The target is the autoproteolytic subunit of bacterial translesion error-prone DNA polymerase V.

Target sequence: MNIYIPTISELNLPFYASCVPAGFPSPAEDYEEGRLDLNDFIEHPSATFFVRASGDSMIEAGIYPGDLLIVDRSLEARHNSIVIAVINGEMTLKRLIKRAEGSYLKADNPSYPNIALTEDSYIWGVVKNSVRDLE

Starting binder sequence: GPRTNASDYTQRELEPIYTEVAREVIREQGVELPEPAIEWFAFKTMLKLPRDGTLEEGKALMRRLALELALAFQQDPERRAKIEALLAQ

The predicted pose of the binder on its target:
Amino acid sequence: MNIYIPTISELNLPFYASCVPAGFPSPAEDYEEGRLDLNDFIEHPSATFFVRASGDSMIEAGIYPGDLLIVDRSLEARHNSIVIAVINGEMTLKRLIKRAEGSYLKADNPSYPNIALTEDSYIWGVVKNSVRDLE
Amino acid sequence: GPRTNASDYTQRELEPIYTEVAREVIREQGVELPEPAIEWFAFKTMLKLPRDGTLEEGKALMRRLALELALAFQQDPERRAKIEALLAQ
């Protein structure tokens, strides 16, 4: 069995404020504005998990199969949160839609139906970020 | 009334129950694992456990699988042998 045990260490790298243009070339005037450690984006390390996305149910939210999801179990899910939920004993990645008459889960992919939340379903964690290997 | 079957509980109710079982085993065997690792193990294991038996049967299955996890991380030969003996029962 493969168990991932996260290790948090400092990795402070240069951060530059200037944006890289995607359209017209321009001279970039960059200077180091400071240092950035990606671990600083993890608000609650003791409640945070790294999970691989599978399938394409959230493709229109920019989450692709194989993306690494950063999931925080200490957060309360809100309307429009992307969540990992347990439905019928299976883990699923969906968007939470909260309504006065009842909440449901929605895929950000029109090929998938909405799923009503029941007493036997629950939200396991809130997806805060995704990381994609573009190579 | 008393709920004796695993199916009398929702999985939301079972998750902390099974996590505590796993935590207790890991602590008893002297293995150091981060709490999120124990929680992830218990959650993933819970999703695979049968729900057609008693709660105590489900906890016993969780305990057995947590002992296998403990064995995978235990480095002391004497403690490893004790875990292996427990698993052989």

All structures and binding effects described here were computed, not measured.

## Design 1: Glu15 and Trp40

The binder's glutamate 15 was changed to tryptophan and its tryptophan 40 to leucine. Glu15 had formed a salt bridge with the target's Arg73 and hydrogen bonds to Tyr122 and Trp124, while Trp40 lay against target Phe49, Val51, Met91 and Trp124. After these changes, predicted affinity fell below that of the starting binder, the initial reference. No reliable pose emerged, but losing either the polar links or the broad aromatic cover could have been responsible.

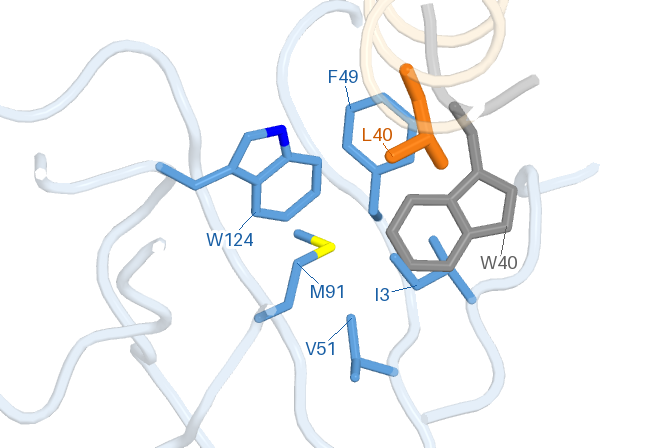
Tryptophan 40 to leucine, with the old side chain gray, the new one orange, and target residues including Phe49, Met91 and Trp124 blue. Each close-up shows one of several predicted models, with close polar atoms joined by dashes; the text follows the consensus of the predictions, so the two can differ.

## Design 2: Phe41 and Arg51

Phenylalanine 41 went to lysine and arginine 51 to tyrosine. Phe41 had grazed the target's Ile3, and Arg51, in a binder loop, had paired with target Asp120. This binder was predicted to stick less well than the reference. Its placement was uncertain, though tyrosine cannot replace a salt bridge, and lysine may have been unwelcome at a hydrophobic position.

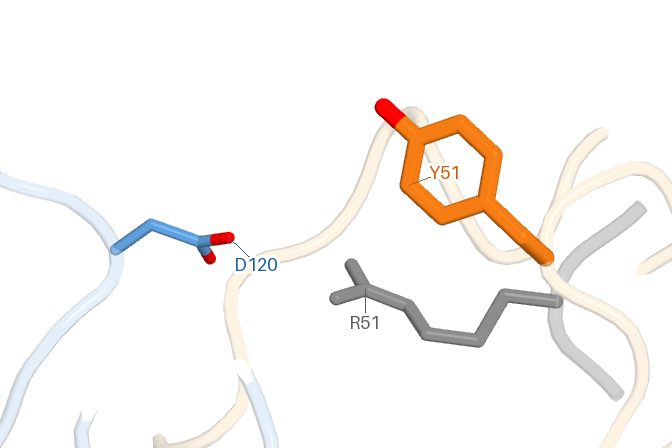
Arginine 51 to tyrosine near target Asp120, with the variant overlaid on the reference pose.

## Design 3: Leu69

Changing leucine 69 to tyrosine altered a third-helix residue that rested on the target's Met1. The modelled binding was neither tighter nor looser than the reference's, and the change was not kept. Tyr69 made no lasting contact with the target, suggesting that the Met1 contact had contributed little.

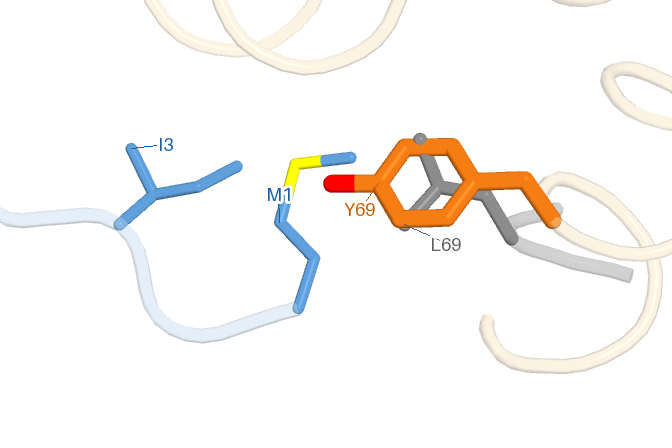
Leucine 69 to tyrosine beside target Met1 and Ile3.

## Design 4: Pro34 and Leu47

Proline 34 to methionine was paired with leucine 47 to serine. Pro34, in the loop before the second helix, had touched the target's Ile5, and Leu47 had sat against target Gly89. With both changes, the binder was expected to bind worse. It could not be placed confidently; a more flexible loop or the loss of leucine's nonpolar bulk might explain the decline.

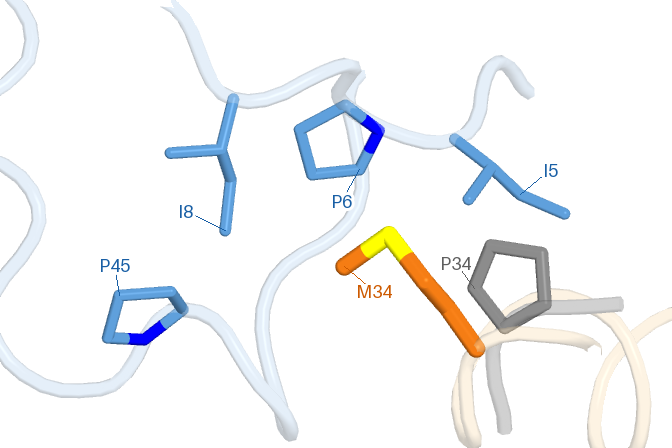
Proline 34 to methionine near target Ile5, Pro6, Ile8 and Pro45.

## Design 5: Pro36 and Trp40

In the second helix, proline 36 was changed to tyrosine and tryptophan 40 to leucine. Both had leaned on the target's Phe49, with Pro36 also reaching target Ser46. The result was a predicted loss of affinity, with no dependable pose. Leucine 40 had now appeared in two losses, but never alone, so its part remained unclear.

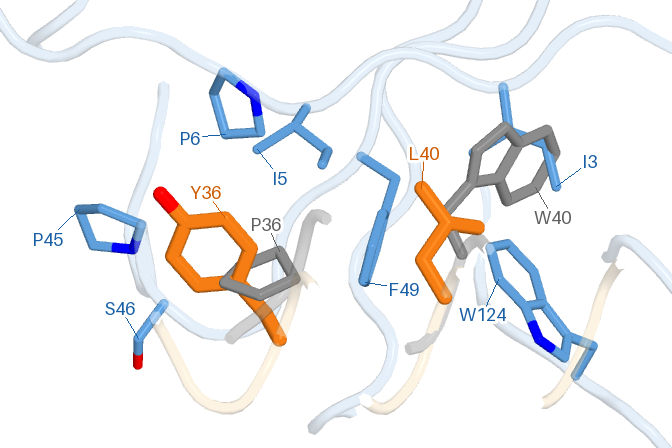
Tryptophan 40 to leucine and proline 36 to tyrosine, with target Ser46, Phe49 and Trp124.

## Design 6: Phe41 and Leu47

Phenylalanine 41, at the edge of the target's Ile3, went to tyrosine, and leucine 47, against target Gly89, to isoleucine. In the prediction, this binder held on less well than the reference. Its geometry was unresolved, leaving open whether the added hydroxyl or the shifted branch point mattered.

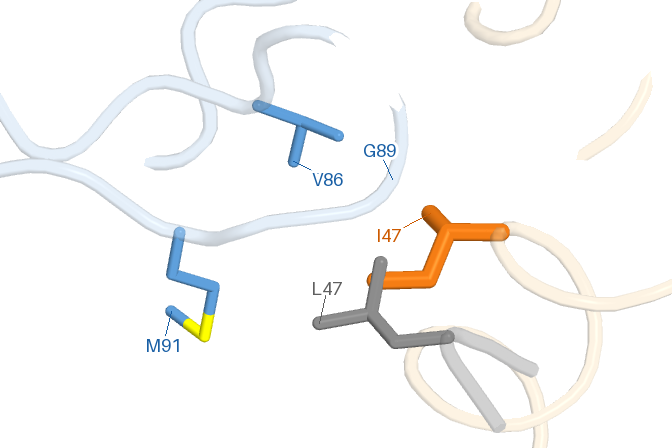
Leucine 47 to isoleucine beside target Val86, Gly89 and Met91.

## Design 7: Glu15 and Pro34

Glutamate 15 to threonine replaced the partner of the target's Arg73, Tyr122 and Trp124, and proline 34 to lysine replaced a neighbour of its Ile5. Together they gave what was computed to be a looser binder. There was no trustworthy pose, but threonine is short and uncharged, so a lost salt bridge is plausible, as is a disturbed loop.

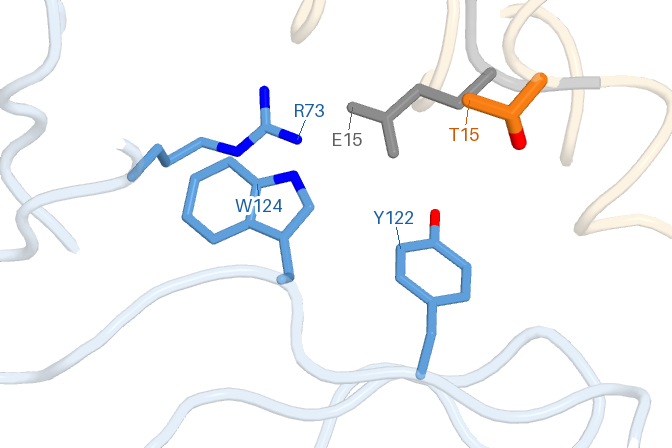
Glutamate 15 to threonine, with target Arg73, Tyr122 and Trp124.

## Design 8: Arg12

Arginine 12, which lay against the target's Tyr122 from the first helix, was changed to valine. With this change alone, the binder was predicted to bind worse, and its position became uncertain. Valine may have been too short to cover the ring, and its branching close to the backbone suits helices poorly.

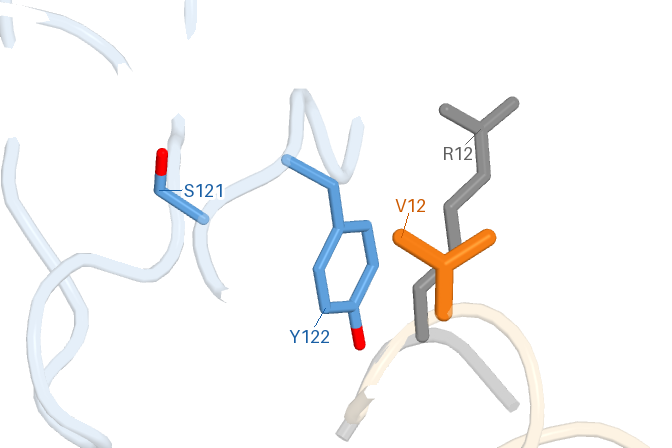
Arginine 12 to valine next to target Ser121 and Tyr122.

## Design 9: Phe73

Phenylalanine 73 to threonine removed a third-helix ring that had touched the target's Ile5. Predicted affinity stayed about level with the reference, which was retained. Thr73 had no persistent target contact, so this position, like 69, seemed peripheral.

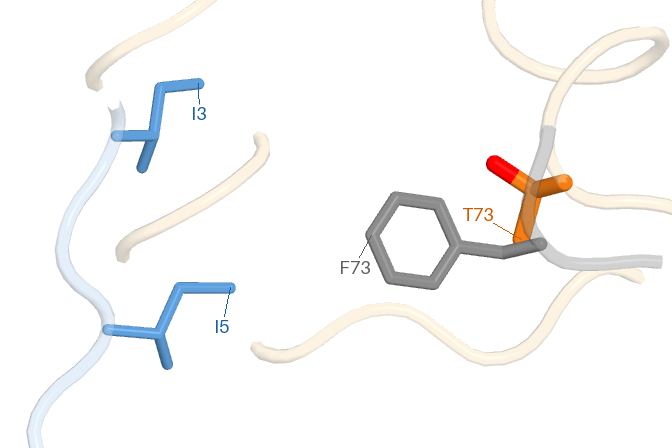
Phenylalanine 73 to threonine near target Ile3 and Ile5.

## Design 10: Leu47 and Leu69

Leucine 47 to alanine and leucine 69 to valine shortened the side chains on the target's Gly89 and Met1, respectively. The binder bearing both was expected to stick worse than the reference, and no clear pose was found. The earlier tolerance of tyrosine at 69 points toward position 47, although neither change was tested separately.

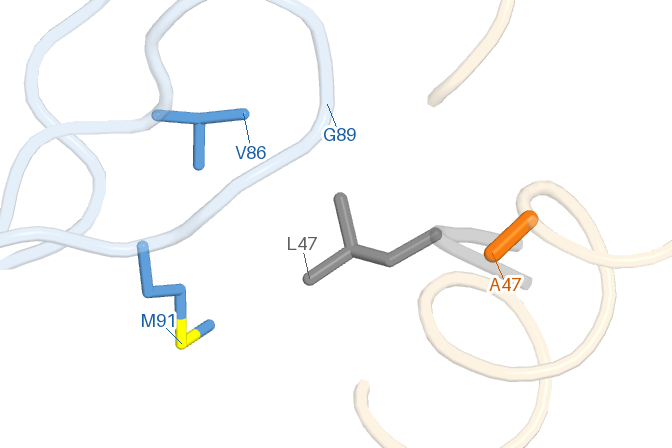
Leucine 47 to alanine, with target Val86, Gly89 and Met91.

## Design 11: Ala37 and Leu47

Alanine 37, which brushed the target's Ile3 and Ile5, went to valine, and leucine 47, on target Gly89, to isoleucine. The pair made for a looser binder in the calculation. The contacts could not be read reliably, but two beta-branched residues may have destabilized the second helix.

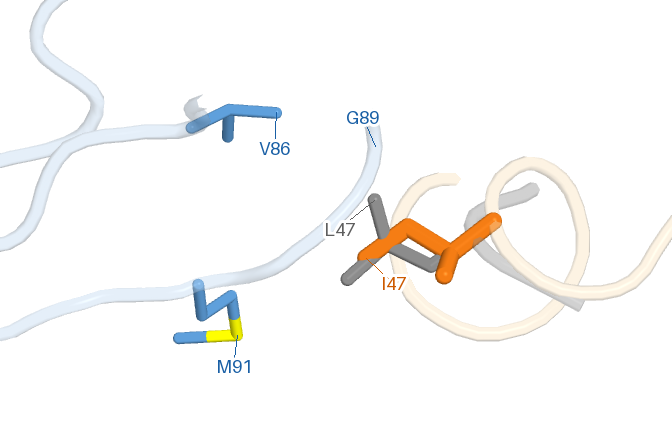
Leucine 47 to isoleucine near target Val86, Gly89 and Met91.

## Design 12: Arg12 and Leu47

Arginine 12 to tryptophan and leucine 47 to asparagine altered the residues facing the target's Tyr122 and Gly89. Binding was predicted to be worse than for the reference. Without a convincing pose, a poorly fitting indole and a polar amide on a nonpolar patch both remained possible causes.

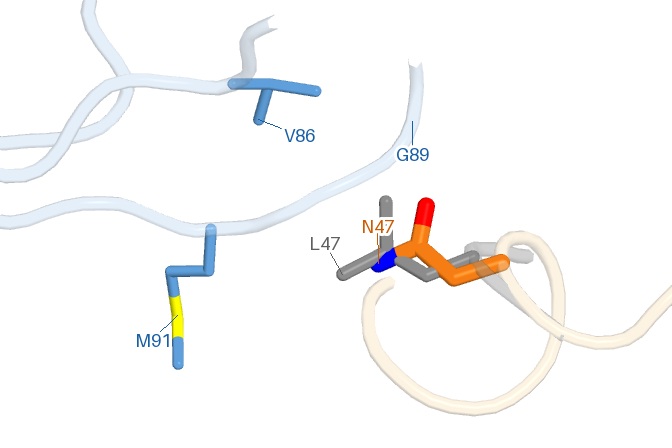
Leucine 47 to asparagine, overlaid on the reference pose, with target Val86, Gly89 and Met91.

## Design 13: Arg12 and Trp40

Arginine 12 was changed to glutamine and tryptophan 40 to isoleucine. Arg12 had rested on the target's Tyr122, and Trp40 had spanned target Phe49, Val51, Met91 and Trp124. The binder showed a predicted gain in affinity and became the reference, carrying both changes forward.

Gln12 stayed on target Tyr122. Ile40 kept target Phe49 and Trp124, gave up Val51 and Met91, and reached Ile3, as did the binder's Phe43. Meanwhile, binder Pro36 left target Ser46, and binder Glu39 lost its salt bridge to target Arg73. A smaller hydrophobic residue may have let the target's N-terminal segment settle closer, but the gain cannot be assigned to either change alone.

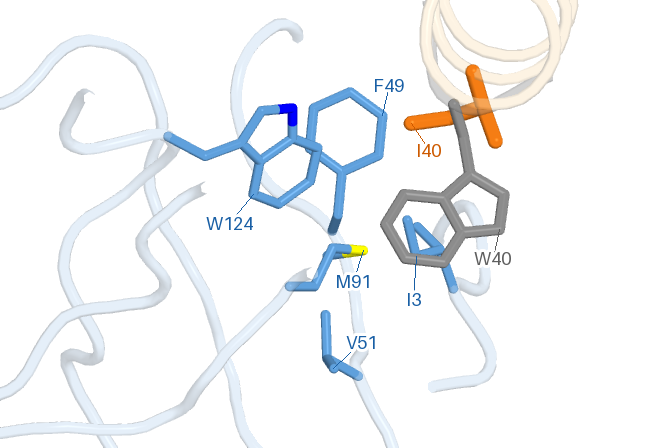
Tryptophan 40 to isoleucine among target Ile3, Phe49, Val51, Met91 and Trp124.

## Design 14: Pro36

Proline 36, now lying against the target's Ile5 and Phe49, went to glutamine. This binder was predicted to stick better than the reference and replaced it. Gln36 preserved both contacts, recovered target Ser46, and hydrogen-bonded to the backbone of target Pro45 and Thr48. Its amide probably helped by engaging main-chain groups that proline's ring could not satisfy.

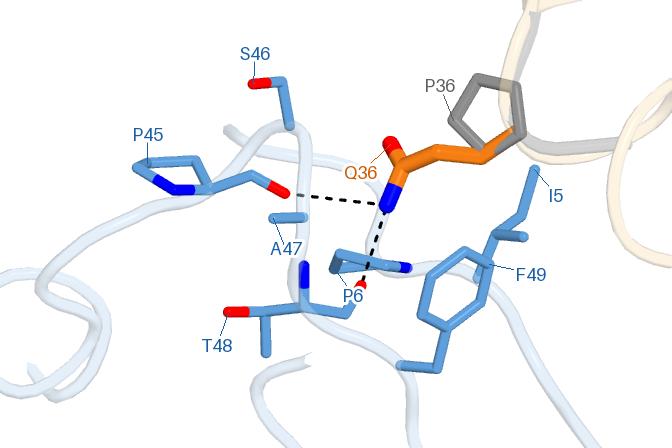
Proline 36 to glutamine, with target Ile5, Pro45, Ser46, Thr48 and Phe49.

## Design 15: Gln12 and Glu15

Glutamine 12 to phenylalanine came with glutamate 15 to aspartate. Both old residues had contacted the target's Tyr122, and Glu15 also bridged to target Arg73. The computed result was a far looser binder than the reference.

Yet Phe12 still met target Tyr122, and Asp15 kept the salt bridge and hydrogen bond. Among other shifts, binder Ile40 traded target Trp124 for Ile5, and binder Glu39 regained target Arg73. The contacts do not readily explain so large a loss, though the shorter acid or bulkier ring may have strained the fit.

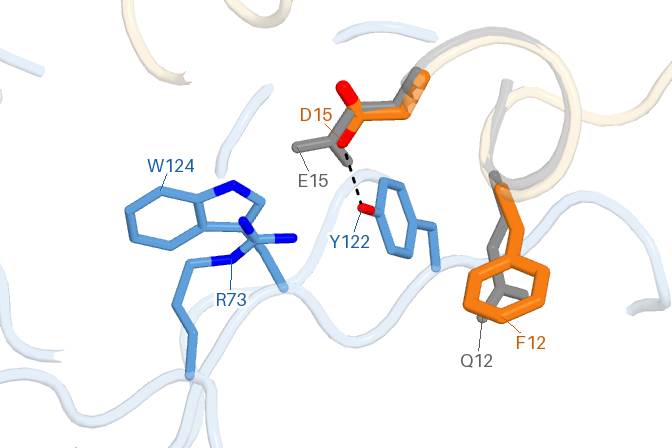
Glutamate 15 to aspartate and glutamine 12 to phenylalanine beside target Arg73, Tyr122 and Trp124.

## Design 16: Gln11 and Ala72

Glutamine 11 was changed to tryptophan and alanine 72 to glutamine. Gln11 had made a backbone hydrogen bond to the target's Asp120, while Ala72 had no stable partner on the target. The binder was expected to bind better and became the new reference.

Trp11 kept the hydrogen bond and spread over target Val86, Gly89, Asp120 and Tyr122, whereas Gln72 remained unengaged. Burial of this patch under the indole is the natural explanation, although an indirect contribution from Gln72 was not excluded.

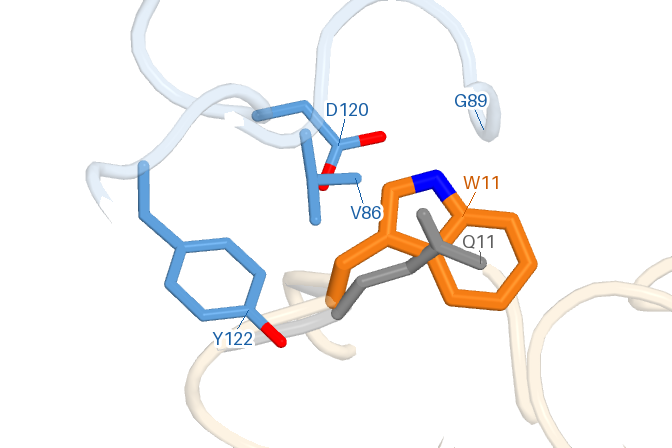
Glutamine 11 to tryptophan, with target Val86, Gly89, Asp120 and Tyr122.

## Design 17: Pro34

Proline 34, which by now made no consistent target contact, went to alanine. Predicted affinity dropped far below the reference's. Ala34 did not engage the target either, and shifts elsewhere were modest, such as binder Leu47 moving from target Gly89 to Val86. The contacts offer little explanation; proline's rigidity may have set the loop's approach into the second helix.

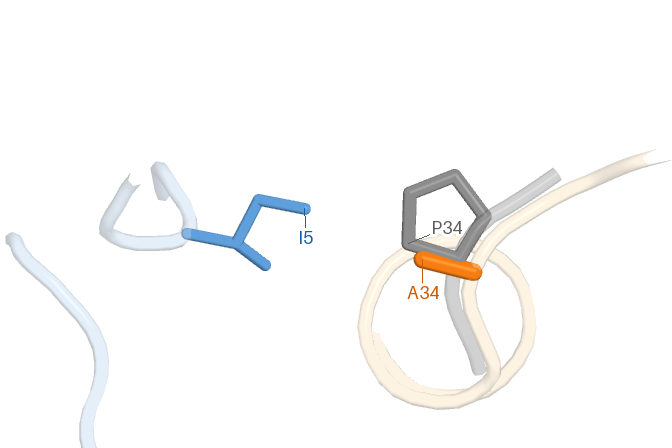
Proline 34 to alanine, shown with target Ile5.

## Design 18: Pro34 and Ala37

Proline 34 to valine was combined with alanine 37 to serine. Of the old residues, only Ala37 had skimmed the target, at Ile5. This binder was modelled as sticking far worse than the reference and had no well-defined pose. That fits a structural role for Pro34, though serine could also have weakened the helix.

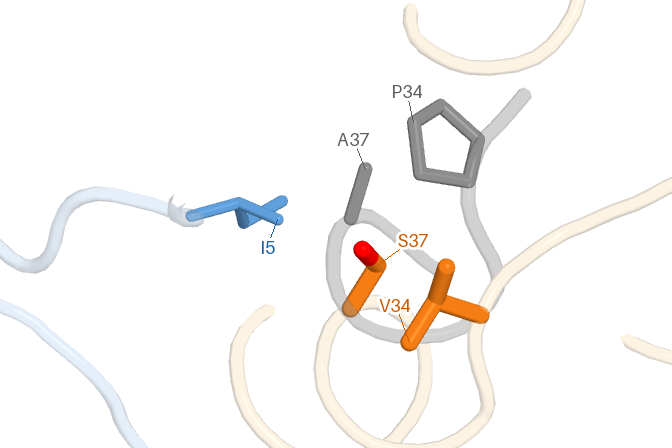
Alanine 37 to serine and proline 34 to valine, shown with target Ile5.

## Design 19: Ala37 and Lys44

Alanine 37 to methionine and lysine 44 to tryptophan enlarged two second-helix residues. Ala37 had grazed the target's Ile5, and Lys44 had lain against target Ile3. The changes made the binder much looser in the prediction. Met37 still only brushed target Ile5, Trp44 met target Met91 instead of Ile3, and binder Leu47 left target Gly89. The added bulk may have unsettled the helix's fit, despite new hydrogen bonds elsewhere.

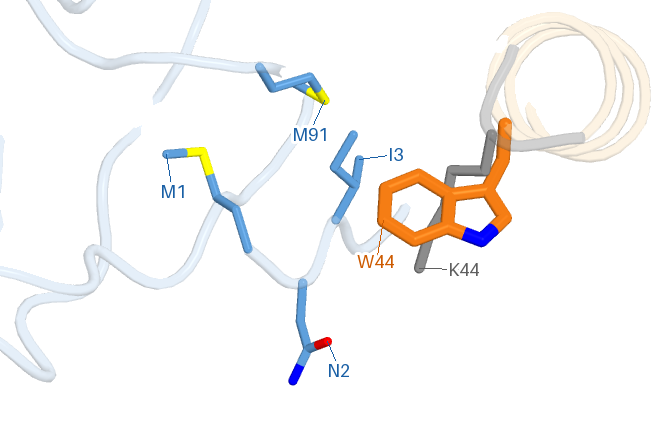
Lysine 44 to tryptophan, with target Met1, Asn2, Ile3 and Met91.

## The resulting binder

Design 16 was the best overall, with predicted binding far better than the start. It carried glutamine 11 to tryptophan, arginine 12 to glutamine, proline 36 to glutamine, tryptophan 40 to isoleucine and alanine 72 to glutamine.

Final binder sequence: GPRTNASDYTWQELEPIYTEVAREVIREQGVELPEQAIEIFAFKTMLKLPRDGTLEEGKALMRRLALELALQFQQDPERRAKIEALLAQ

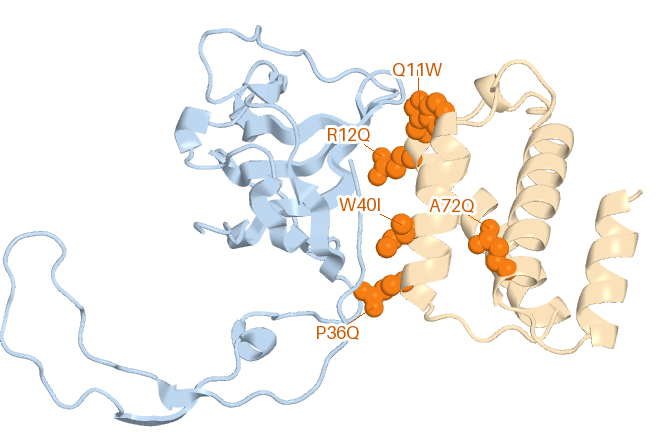
The final complex, with the target pale blue, the binder pale orange and side chains that differ from the start as orange spheres.

The predictions favor a binder that covers the target's hydrophobic strands with two helices and adds polar links around them. On the first helix, that means a large aromatic at 11 over target Val86 and Tyr122, glutamine at 12 against the same tyrosine, and glutamate at 15 reaching target Arg73. On the second, it means an amide at 36 for the target backbone at Pro45 and Thr48, and hydrophobic Ile40, Phe43 and Leu47 across target Ile3, Phe49, Val86, Gly89, Met91 and Trp124. Binder Lys44 on target Ile3 and binder Arg51 paired with target Asp120 complete the interface, while positions 69 and 73 appeared tolerant.

The clearest things to avoid are valine at 12 and replacing Pro34, even when it makes no contact. The predictions also disfavored designs that replaced Glu15 or Leu47, put leucine at 40, or added bulk at 37 and 44, though those lessons rest on paired changes.